Side-chain changes in a minibinder against a cupin domain-containing protein

The target was a cupin domain-containing protein from Pseudomonadota, possibly a single domain of a longer chain.

Target sequence: MRDRQPQHLEQAMTRGARVARPDSHPGQVGRFGNITRMVIHPDASDPTAPNTGTITYPPGTGFPAHGHGFAQVWYILEGECRYGEQTLRAGDLVYHGDPHEEKDMHTEHGCTMLFVQYPGPTTGERPIFDGRFDARAATQDADMDLDR

Starting binder, 94 residues: SEESEEEIQEELEENLARLAAITKAYHNHKAKTPIEAELKAELKRKLKEAKPLLERAMKGEGTKEDRERIIELLQRANDLVVELFEKQKARAAQ

Here is the predicted structure of the unmutated complex.
């Protein structure tokens, strides 16, 4: 062994693999009626971890165009969706640079994707773990009527 | 330990967002089997119990126990939505 690594790199390399199993994450309903399983995310023990898991969009759901200050990758695990003018299908991989604008998305029949969000080189913003940053926007026009 | 007013308000706003999200999922789901209809009826009952408790808490009229009950109801409602979607997905795959 002829190479020595910097001390902080050695510390990172000793953190080991983190294994997350989808069955241990019951899923959280998000603001678009999606189901998110955030299986690995940054926290105090490892602030460098990506924000990653799966998002399932039931039939007839989607999201409007919006922007992020981080980079991300999608991989379509199941189903299909219209993303802007494109159709994404199972097996497609999508890369979004830092920063990026996501086009609107809609799925007629449902789709599930892996997402991996991480700080990119341009902004360096960290992905947000939780839905609280949009709490007030999510509630302003919400239909709370259960009898219709 | 004692919660500050700011912590309580933040919790209530988060729970209101959860109620809204789960209610949206409730409206989006179309039950196609008796089991799905039963689960959806249970989901409706949980949301109907949670909503007035949360509305009172937002007015400052709830207890700590009320806020704990709201969390329990919303978590159960969330899990029912997940189960409903899993059954819908399994049905579509057949």
């Amino acid at each position: 062994m002829r190479d020595r690594q910097p001390q902080h790199l050695e510390q990172a390399m000793t953190r080991g693999a983190r294994v997350a199993r989808p069955d241990s994450h019951p899923g959280q309903v998000g603001r678009f009626g999606n189901i998110t399983r955030m299986v690995i995310h940054p926290d105090a023990s490892d602030p460098t971890a990506p924000n990653t898991g799966t998002i399932t969009y039931p039939p007839g759901t989607g999201f409007p165009a919006h922007g992020h200050g981080f980079a991300q990758v999608w991989y379509i695990l199941e189903g299909e969706c219209r993303y802007g003018e494109q159709t994404l299908r199972a097996g497609d991989l999508v890369y979004h640079g830092d920063p990026h604008e996501e086009k609107d998305m809609h799925t007629e029949h449902g789709c599930t994707m892996l997402f991996v969000q991480y700080p990119g080189p341009t902004t360096g913003e960290r992905p947000i773990f939780d839905g609280r940053f949009d709490a007030r926007a999510a509630t302003q026009d919400a239909d709370m009527d259960l009898d219709r | 330990s004692e919660e500050s007013e700011e912590e309580i308000q933040e919790e209530l706003e988060e729970n209101l967002a959860r109620l809204a999200a789960i209610t949206k999922a409730y409206h989006n789901h179309k039950a196609k089997t008796p089991i799905e209809a039963e689960l959806k009826a249970e989901l409706k009952r949980k949301l109907k119990e949670a909503k007035p408790l949360l509305e009172r808490a937002m007015k400052g009229e709830g207890t700590k126990e009320d806020r704990e009950r709201i969390i329990e109801l919303l978590q159960r409602a969330n899990d029912l939505v997940v189960e409903l979607f899993e059954k819908q997905k399994a049905r579509a795959a057949q």

The site combined strand residues such as Val29 and Ile35 with a stretch of loops and helix from Gly131 to Arg148. The binder's first two helices met target Met144 and Leu146, while its first and third met target Val29. All structures and binding outcomes were computed from modelled interfaces rather than measured. Each design was compared with its parent, the best design up to that point.

1. The predicted effect of p.Val81Ile was neutral for binding. In helix 3, both valine and isoleucine rested against target Val29, so the extra carbon found no new partner. Nearby, binder Val82 lost its contact with target Gly27, and binder Phe85 with target Thr56. The parent was kept.

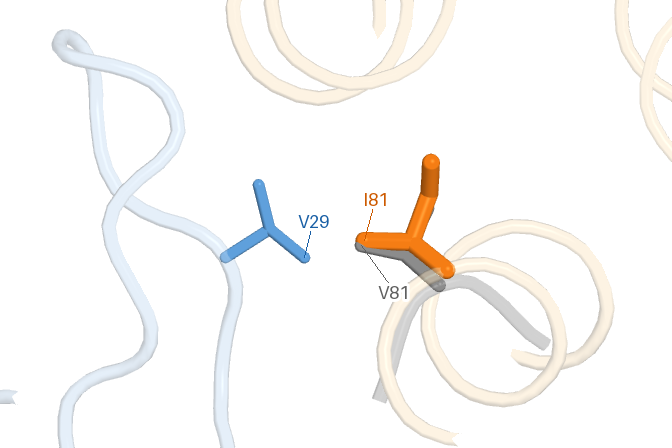
The p.Val81Ile mutation beside target Val29, with the old side chain gray, the new one orange and the target blue. Each close-up shows one of several predicted models, with close polar atoms joined by dashes; the text follows the consensus of the predictions, so the two can differ.

2. The p.Ile22Trp variant was predicted to perform far worse than the parent. This helix 1 position touched target Val29 before and after. Binder Glu14 gained a salt bridge to target Arg31, while binder Lys24 left target Phe32. The contacts did not readily explain so large a drop, though the bulky indole may have fitted poorly. The mutation was dropped.

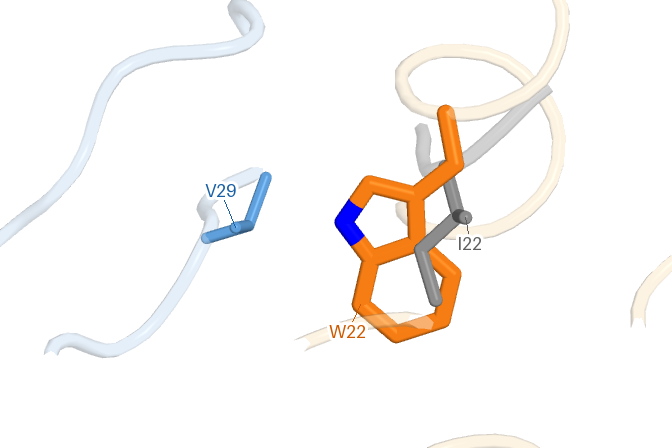
The p.Ile22Trp mutation with target Val29.

3. With p.Asn78Tyr, the binder was expected to bind far less well. Asn78, in helix 3, had hydrogen-bonded to the backbone of target Gly27 and Val29. The tyrosine variant could not be placed with confidence, so its contacts were unknown. A large ring plausibly could not replace a compact amide against the backbone, and asparagine stayed.

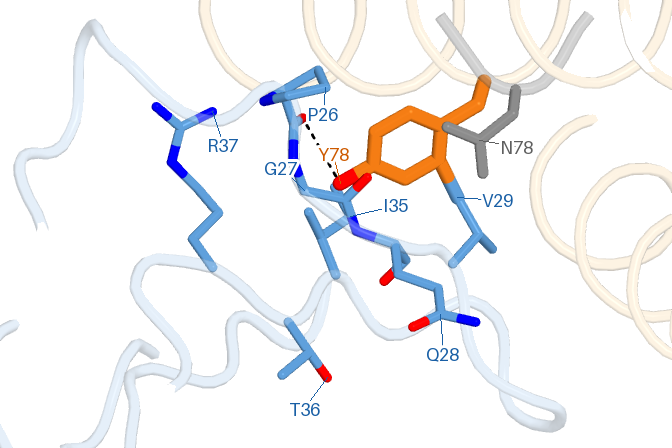
The p.Asn78Tyr mutation near target Gly27, Val29 and Ile35.

4. According to the structural model, p.Glu14Tyr increased binding. The helix 1 glutamate had lain against target Arg132 without forming a salt bridge, and tyrosine kept the same partner. An aromatic ring offers a broad face to an arginine side chain, which may explain the gain. This design became the parent.

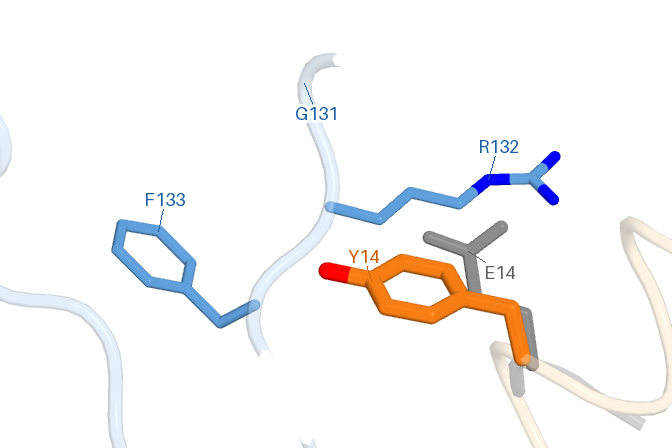
The p.Glu14Tyr mutation with target Gly131, Arg132 and Phe133.

5. For p.Lys48Tyr, the computed effect on binding was neutral. In helix 2, tyrosine preserved the lysine's packing against target Leu146 and replaced its salt bridge to target Asp147 with a hydrogen bond. Binder His27 gave up target Asp143 but gained target Leu146. The positive charge therefore seemed replaceable, although the parent was retained.

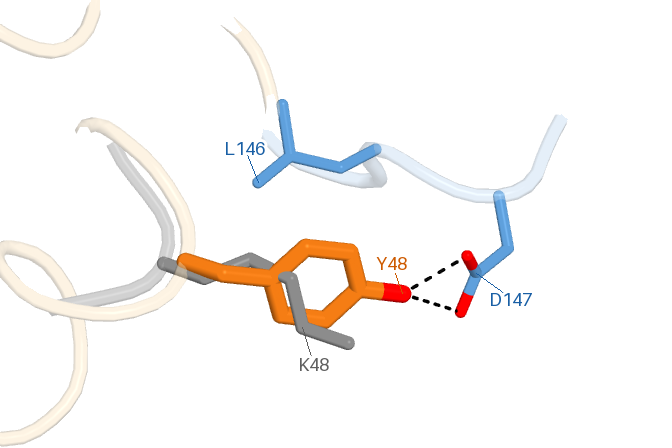
The p.Lys48Tyr mutation beside target Leu146 and Asp147.

6. The p.Leu19Ile/p.Ala25Gly/p.Leu47Ser variant fared worse than the parent in the prediction. Leu19 in helix 1 had packed against target Met144, and Leu47 in helix 2 against target Leu146, whereas binder Ala25 had only grazed target Val29 and Gly33. None of the replacements held a steady contact, and the binder shifted. Lost hydrophobic packing was a likely cause, but no single mutation could be blamed. All three were discarded.

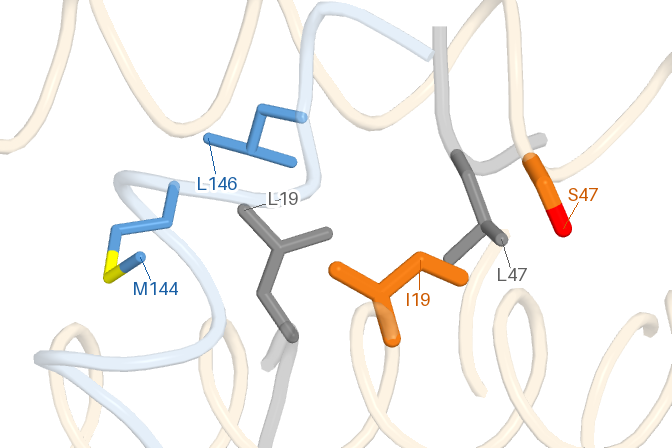
The p.Leu19Ile and p.Leu47Ser mutations with target Met144 and Leu146.

7. With p.Leu16Phe/p.Arg18Met/p.Lys48Asp, the binder was expected to bind about equally well. In helix 1, Phe16 added target Met144 to the leucine's contact with target Thr139, while position 18 still only brushed target Gln28. Binder Asp48 lost the salt bridge to target Asp147 and most of the contact with target Leu146, but binder Glu13 paired with target Arg136. Gains and losses may have cancelled, and the parent stayed.

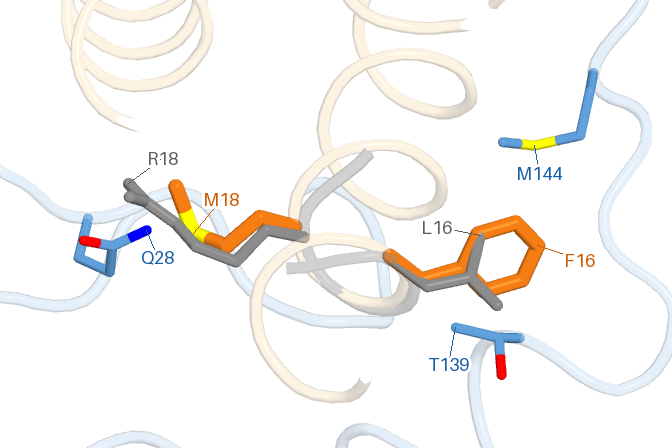
The p.Leu16Phe and p.Arg18Met mutations with target Gln28, Thr139 and Met144.

8. In the structural model, p.Ala20Val left binding essentially unaffected. This helix 1 alanine had touched target Ala138, Thr139 and Met144, and valine kept all but Thr139. Binder Tyr26 gained a hydrogen bond to the backbone of target Leu146. There appeared to be room for a slightly larger nonpolar group but no reward, so alanine remained.

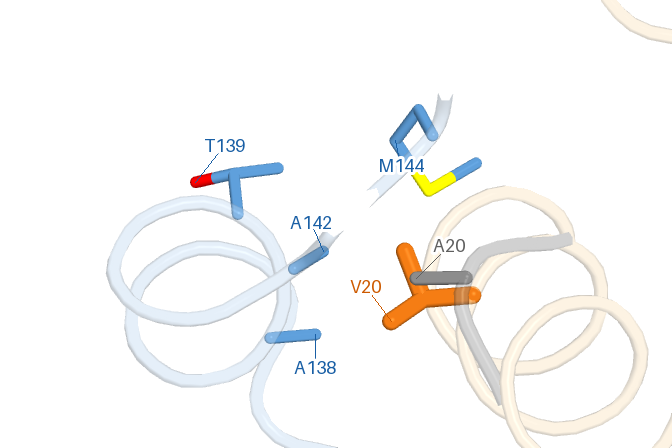
The p.Ala20Val mutation among target Ala138, Thr139, Ala142 and Met144.

9. The predicted effect of p.Thr23Ile/p.Lys51Gln/p.Phe85Val was favorable for binding. In helix 1, Ile23 reached both target Met144 and Leu146, where threonine had reached only Met144. In helix 2, Gln51 hydrogen-bonded to the backbone of target Met144, a residue the parent's lysine had scarcely touched. In helix 3, the smaller Val85 maintained packing against target Ile35 and Pro58. Binder His27 lost its contacts with target Asp143. Better nonpolar coverage and the hydrogen bond could both have helped, but their shares were not separable. All three mutations passed into the new parent.

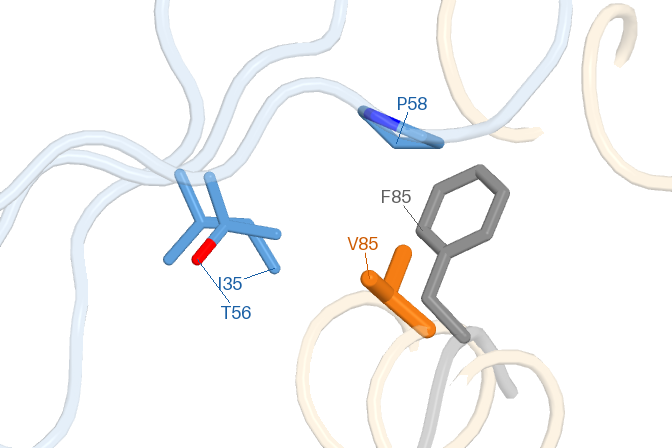
The p.Phe85Val mutation with target Ile35, Thr56 and Pro58.

10. Against the target, p.Leu16Phe/p.Ala20Val/p.Ile22Gly was predicted to perform worse than the parent. Binder Phe16 again reached target Met144, and binder Val20 added target Thr139 and Ala142, but binder Gly22 lost the packing against target Val29. The first two mutations had appeared in neutral designs, which cast suspicion on glycine, a poor helix former with no side chain to pack. That was not tested alone, and the parent was kept.

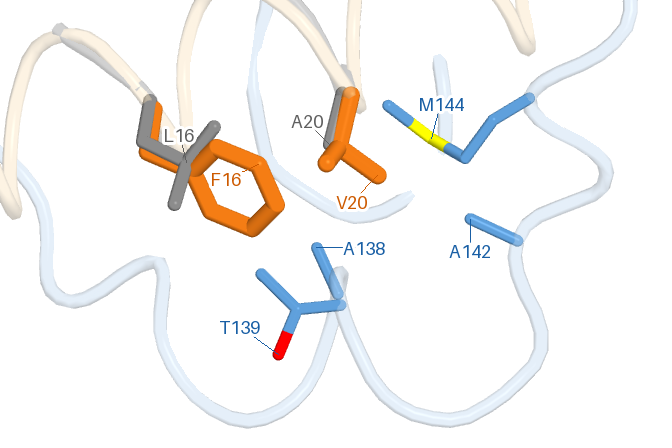
The p.Ala20Val and p.Leu16Phe mutations near target Ala138, Thr139, Ala142 and Met144.

11. With p.Asn78Lys, much weaker binding was expected. Lysine merely skimmed target Pro26, Gly27 and Val29, forming neither of the asparagine's backbone hydrogen bonds, and binder Val82 lost target Gly27. Together with the tyrosine result, this suggested a need for a short amide able to both donate and accept hydrogen bonds. Asparagine was retained.

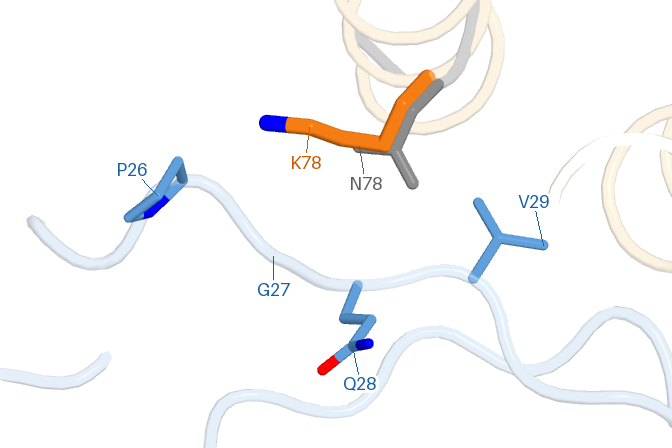
The p.Asn78Lys mutation beside target Pro26, Gly27, Gln28 and Val29.

12. According to the model, p.Ala21Met made little difference to binding. The helix 1 alanine had sat against target Val29 and Gly30. Methionine kept Gly30 and traded Val29 for target Arg31 and Ala138, while binder Lys24 and Lys44 lost their packing against target Phe32 and Leu146, respectively. The longer chain seemed only to redistribute contacts and was not adopted.

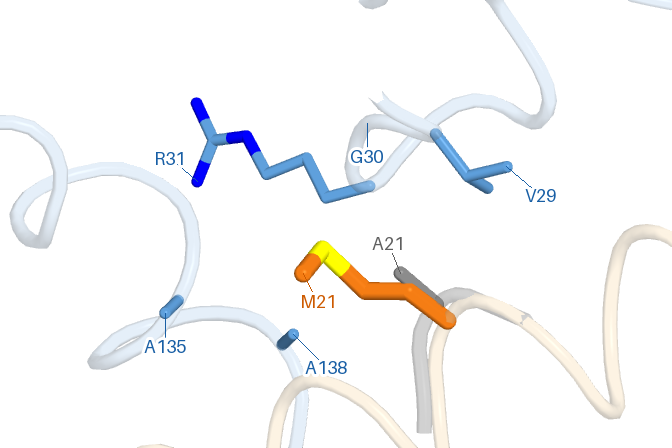
The p.Ala21Met mutation with target Val29, Gly30, Arg31 and Ala138.

13. The computed effect of p.Glu13Phe/p.Gln51Leu/p.Gln88Phe was strongly unfavorable. Phe13 in helix 1 made firmer contact with target Ala135, and Phe88 in helix 3 met target Pro59 as glutamine had. Binder Leu51, lacking a polar group, gave up the hydrogen bond to the backbone of target Met144, and binder Leu19 and Ala20 also lost that methionine. This loosening may have outweighed the added packing, though no mutation was isolated. The parent stayed.

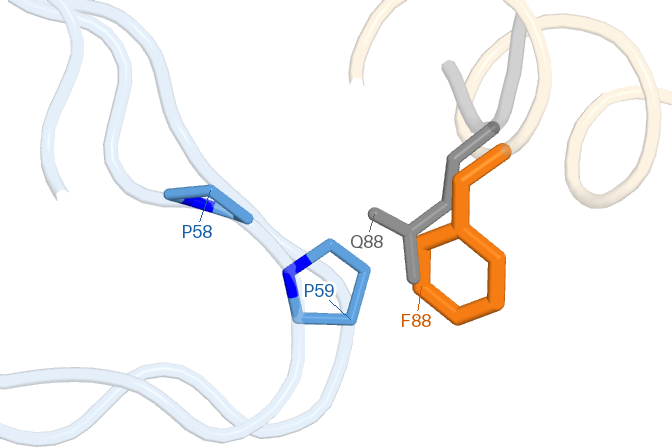
The p.Gln88Phe mutation with target Pro58 and Pro59.

14. The p.Val82Gln variant performed worse than the parent in the prediction. In helix 3, glutamine kept the valine's packing against target Gly27 and Ile35 and added hydrogen bonds to the Gly27 backbone and target Arg37. These contacts did not explain the decline, although burying a flexible polar group can cost more than its bonds repay. Valine remained.

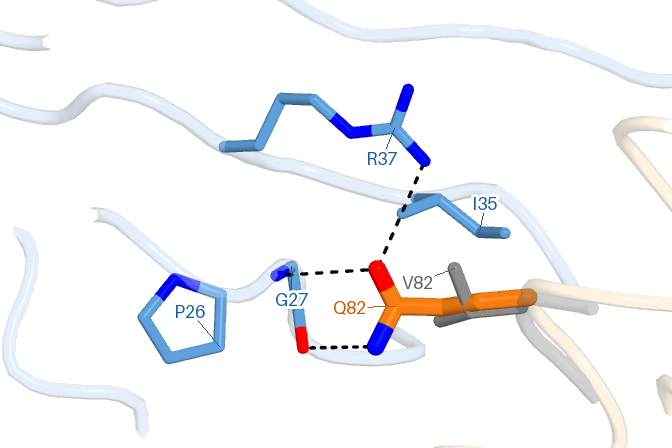
The p.Val82Gln mutation among target Pro26, Gly27, Ile35 and Arg37.

15. With p.Ile22Met/p.His27Lys/p.Leu47Glu, the binder was expected to bind far worse. Binder Met22 still touched target Val29. In helix 1, Lys27 lost both the histidine's hydrogen bond to the backbone of target Asp145 and its packing against target Arg148, while binder Glu47 lost target Leu146. The binder shifted, and its Leu19 and Ile23 left target Met144. Disruption along this loop probably contributed, and the combination was discarded.

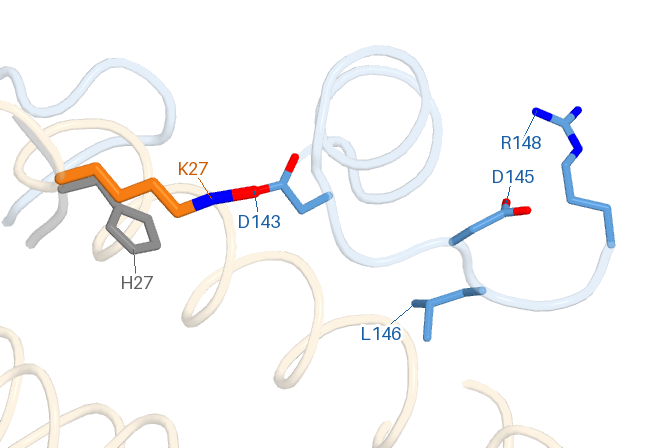
The p.His27Lys mutation with target Asp143, Asp145, Leu146 and Arg148.

16. According to the structural model, p.Leu19Pro/p.Ala20Glu/p.Gln51Asp greatly decreased binding. All three binder positions lost their contacts with target Met144, and the binder moved. Glu20 lay near the like-charged target Asp141, proline probably strained helix 1, and Asp51 could not donate the hydrogen bond that glutamine had made. Any of these could have mattered, and none was kept.

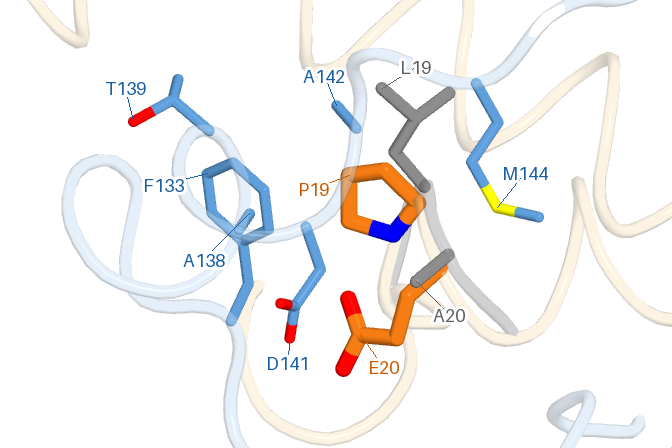
The p.Ala20Glu and p.Leu19Pro mutations near target Thr139, Asp141 and Met144.

The best design overall was design 9, carrying p.Glu14Tyr/p.Thr23Ile/p.Lys51Gln/p.Phe85Val. It was predicted to bind far better than the starting binder, with a confidently modelled interface in which binder Tyr14 also hydrogen-bonded to target Gln28.

Final sequence: SEESEEEIQEELEYNLARLAAIIKAYHNHKAKTPIEAELKAELKRKLKEAQPLLERAMKGEGTKEDRERIIELLQRANDLVVELVEKQKARAAQ

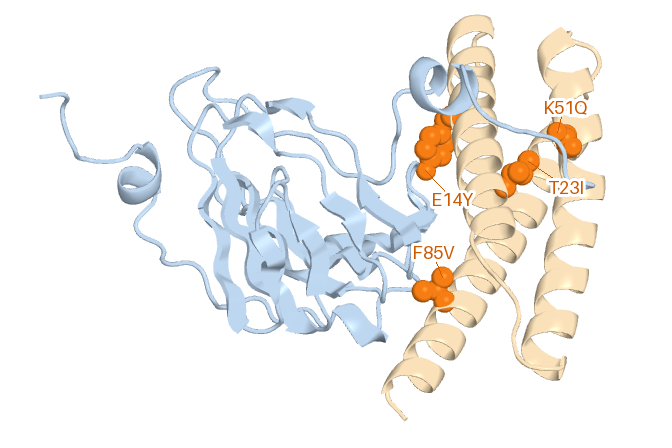
The final complex, with the target pale blue, the binder pale orange and side chains that differ from the start as orange spheres.

The predictions favored a binder that gripped two regions of this target. Around target Met144 and Leu146, they favored nonpolar binder residues Leu19, Ile23 and Leu47, a small residue at 20, and backbone hydrogen bonds from binder His27 and Gln51, although much of this evidence came from combined mutations. Around target Gly27, Val29 and Ile35, they favored binder Asn78 for its backbone bonds, with branched aliphatic side chains at 22, 81 and 82; valine sufficed at 85. Tyrosine at binder position 14, against target Arg132, gave the one gain traceable to a single mutation.

Binder positions 16, 21 and 48 appeared more tolerant. The predictions argued against replacing Asn78 with a long or bulky residue, putting tryptophan at 22 or glutamine at 82, and using combinations that stripped packing from the target's Met144 loop or placed an acid near its Asp141. Extra contacts alone did not reliably improve predicted binding.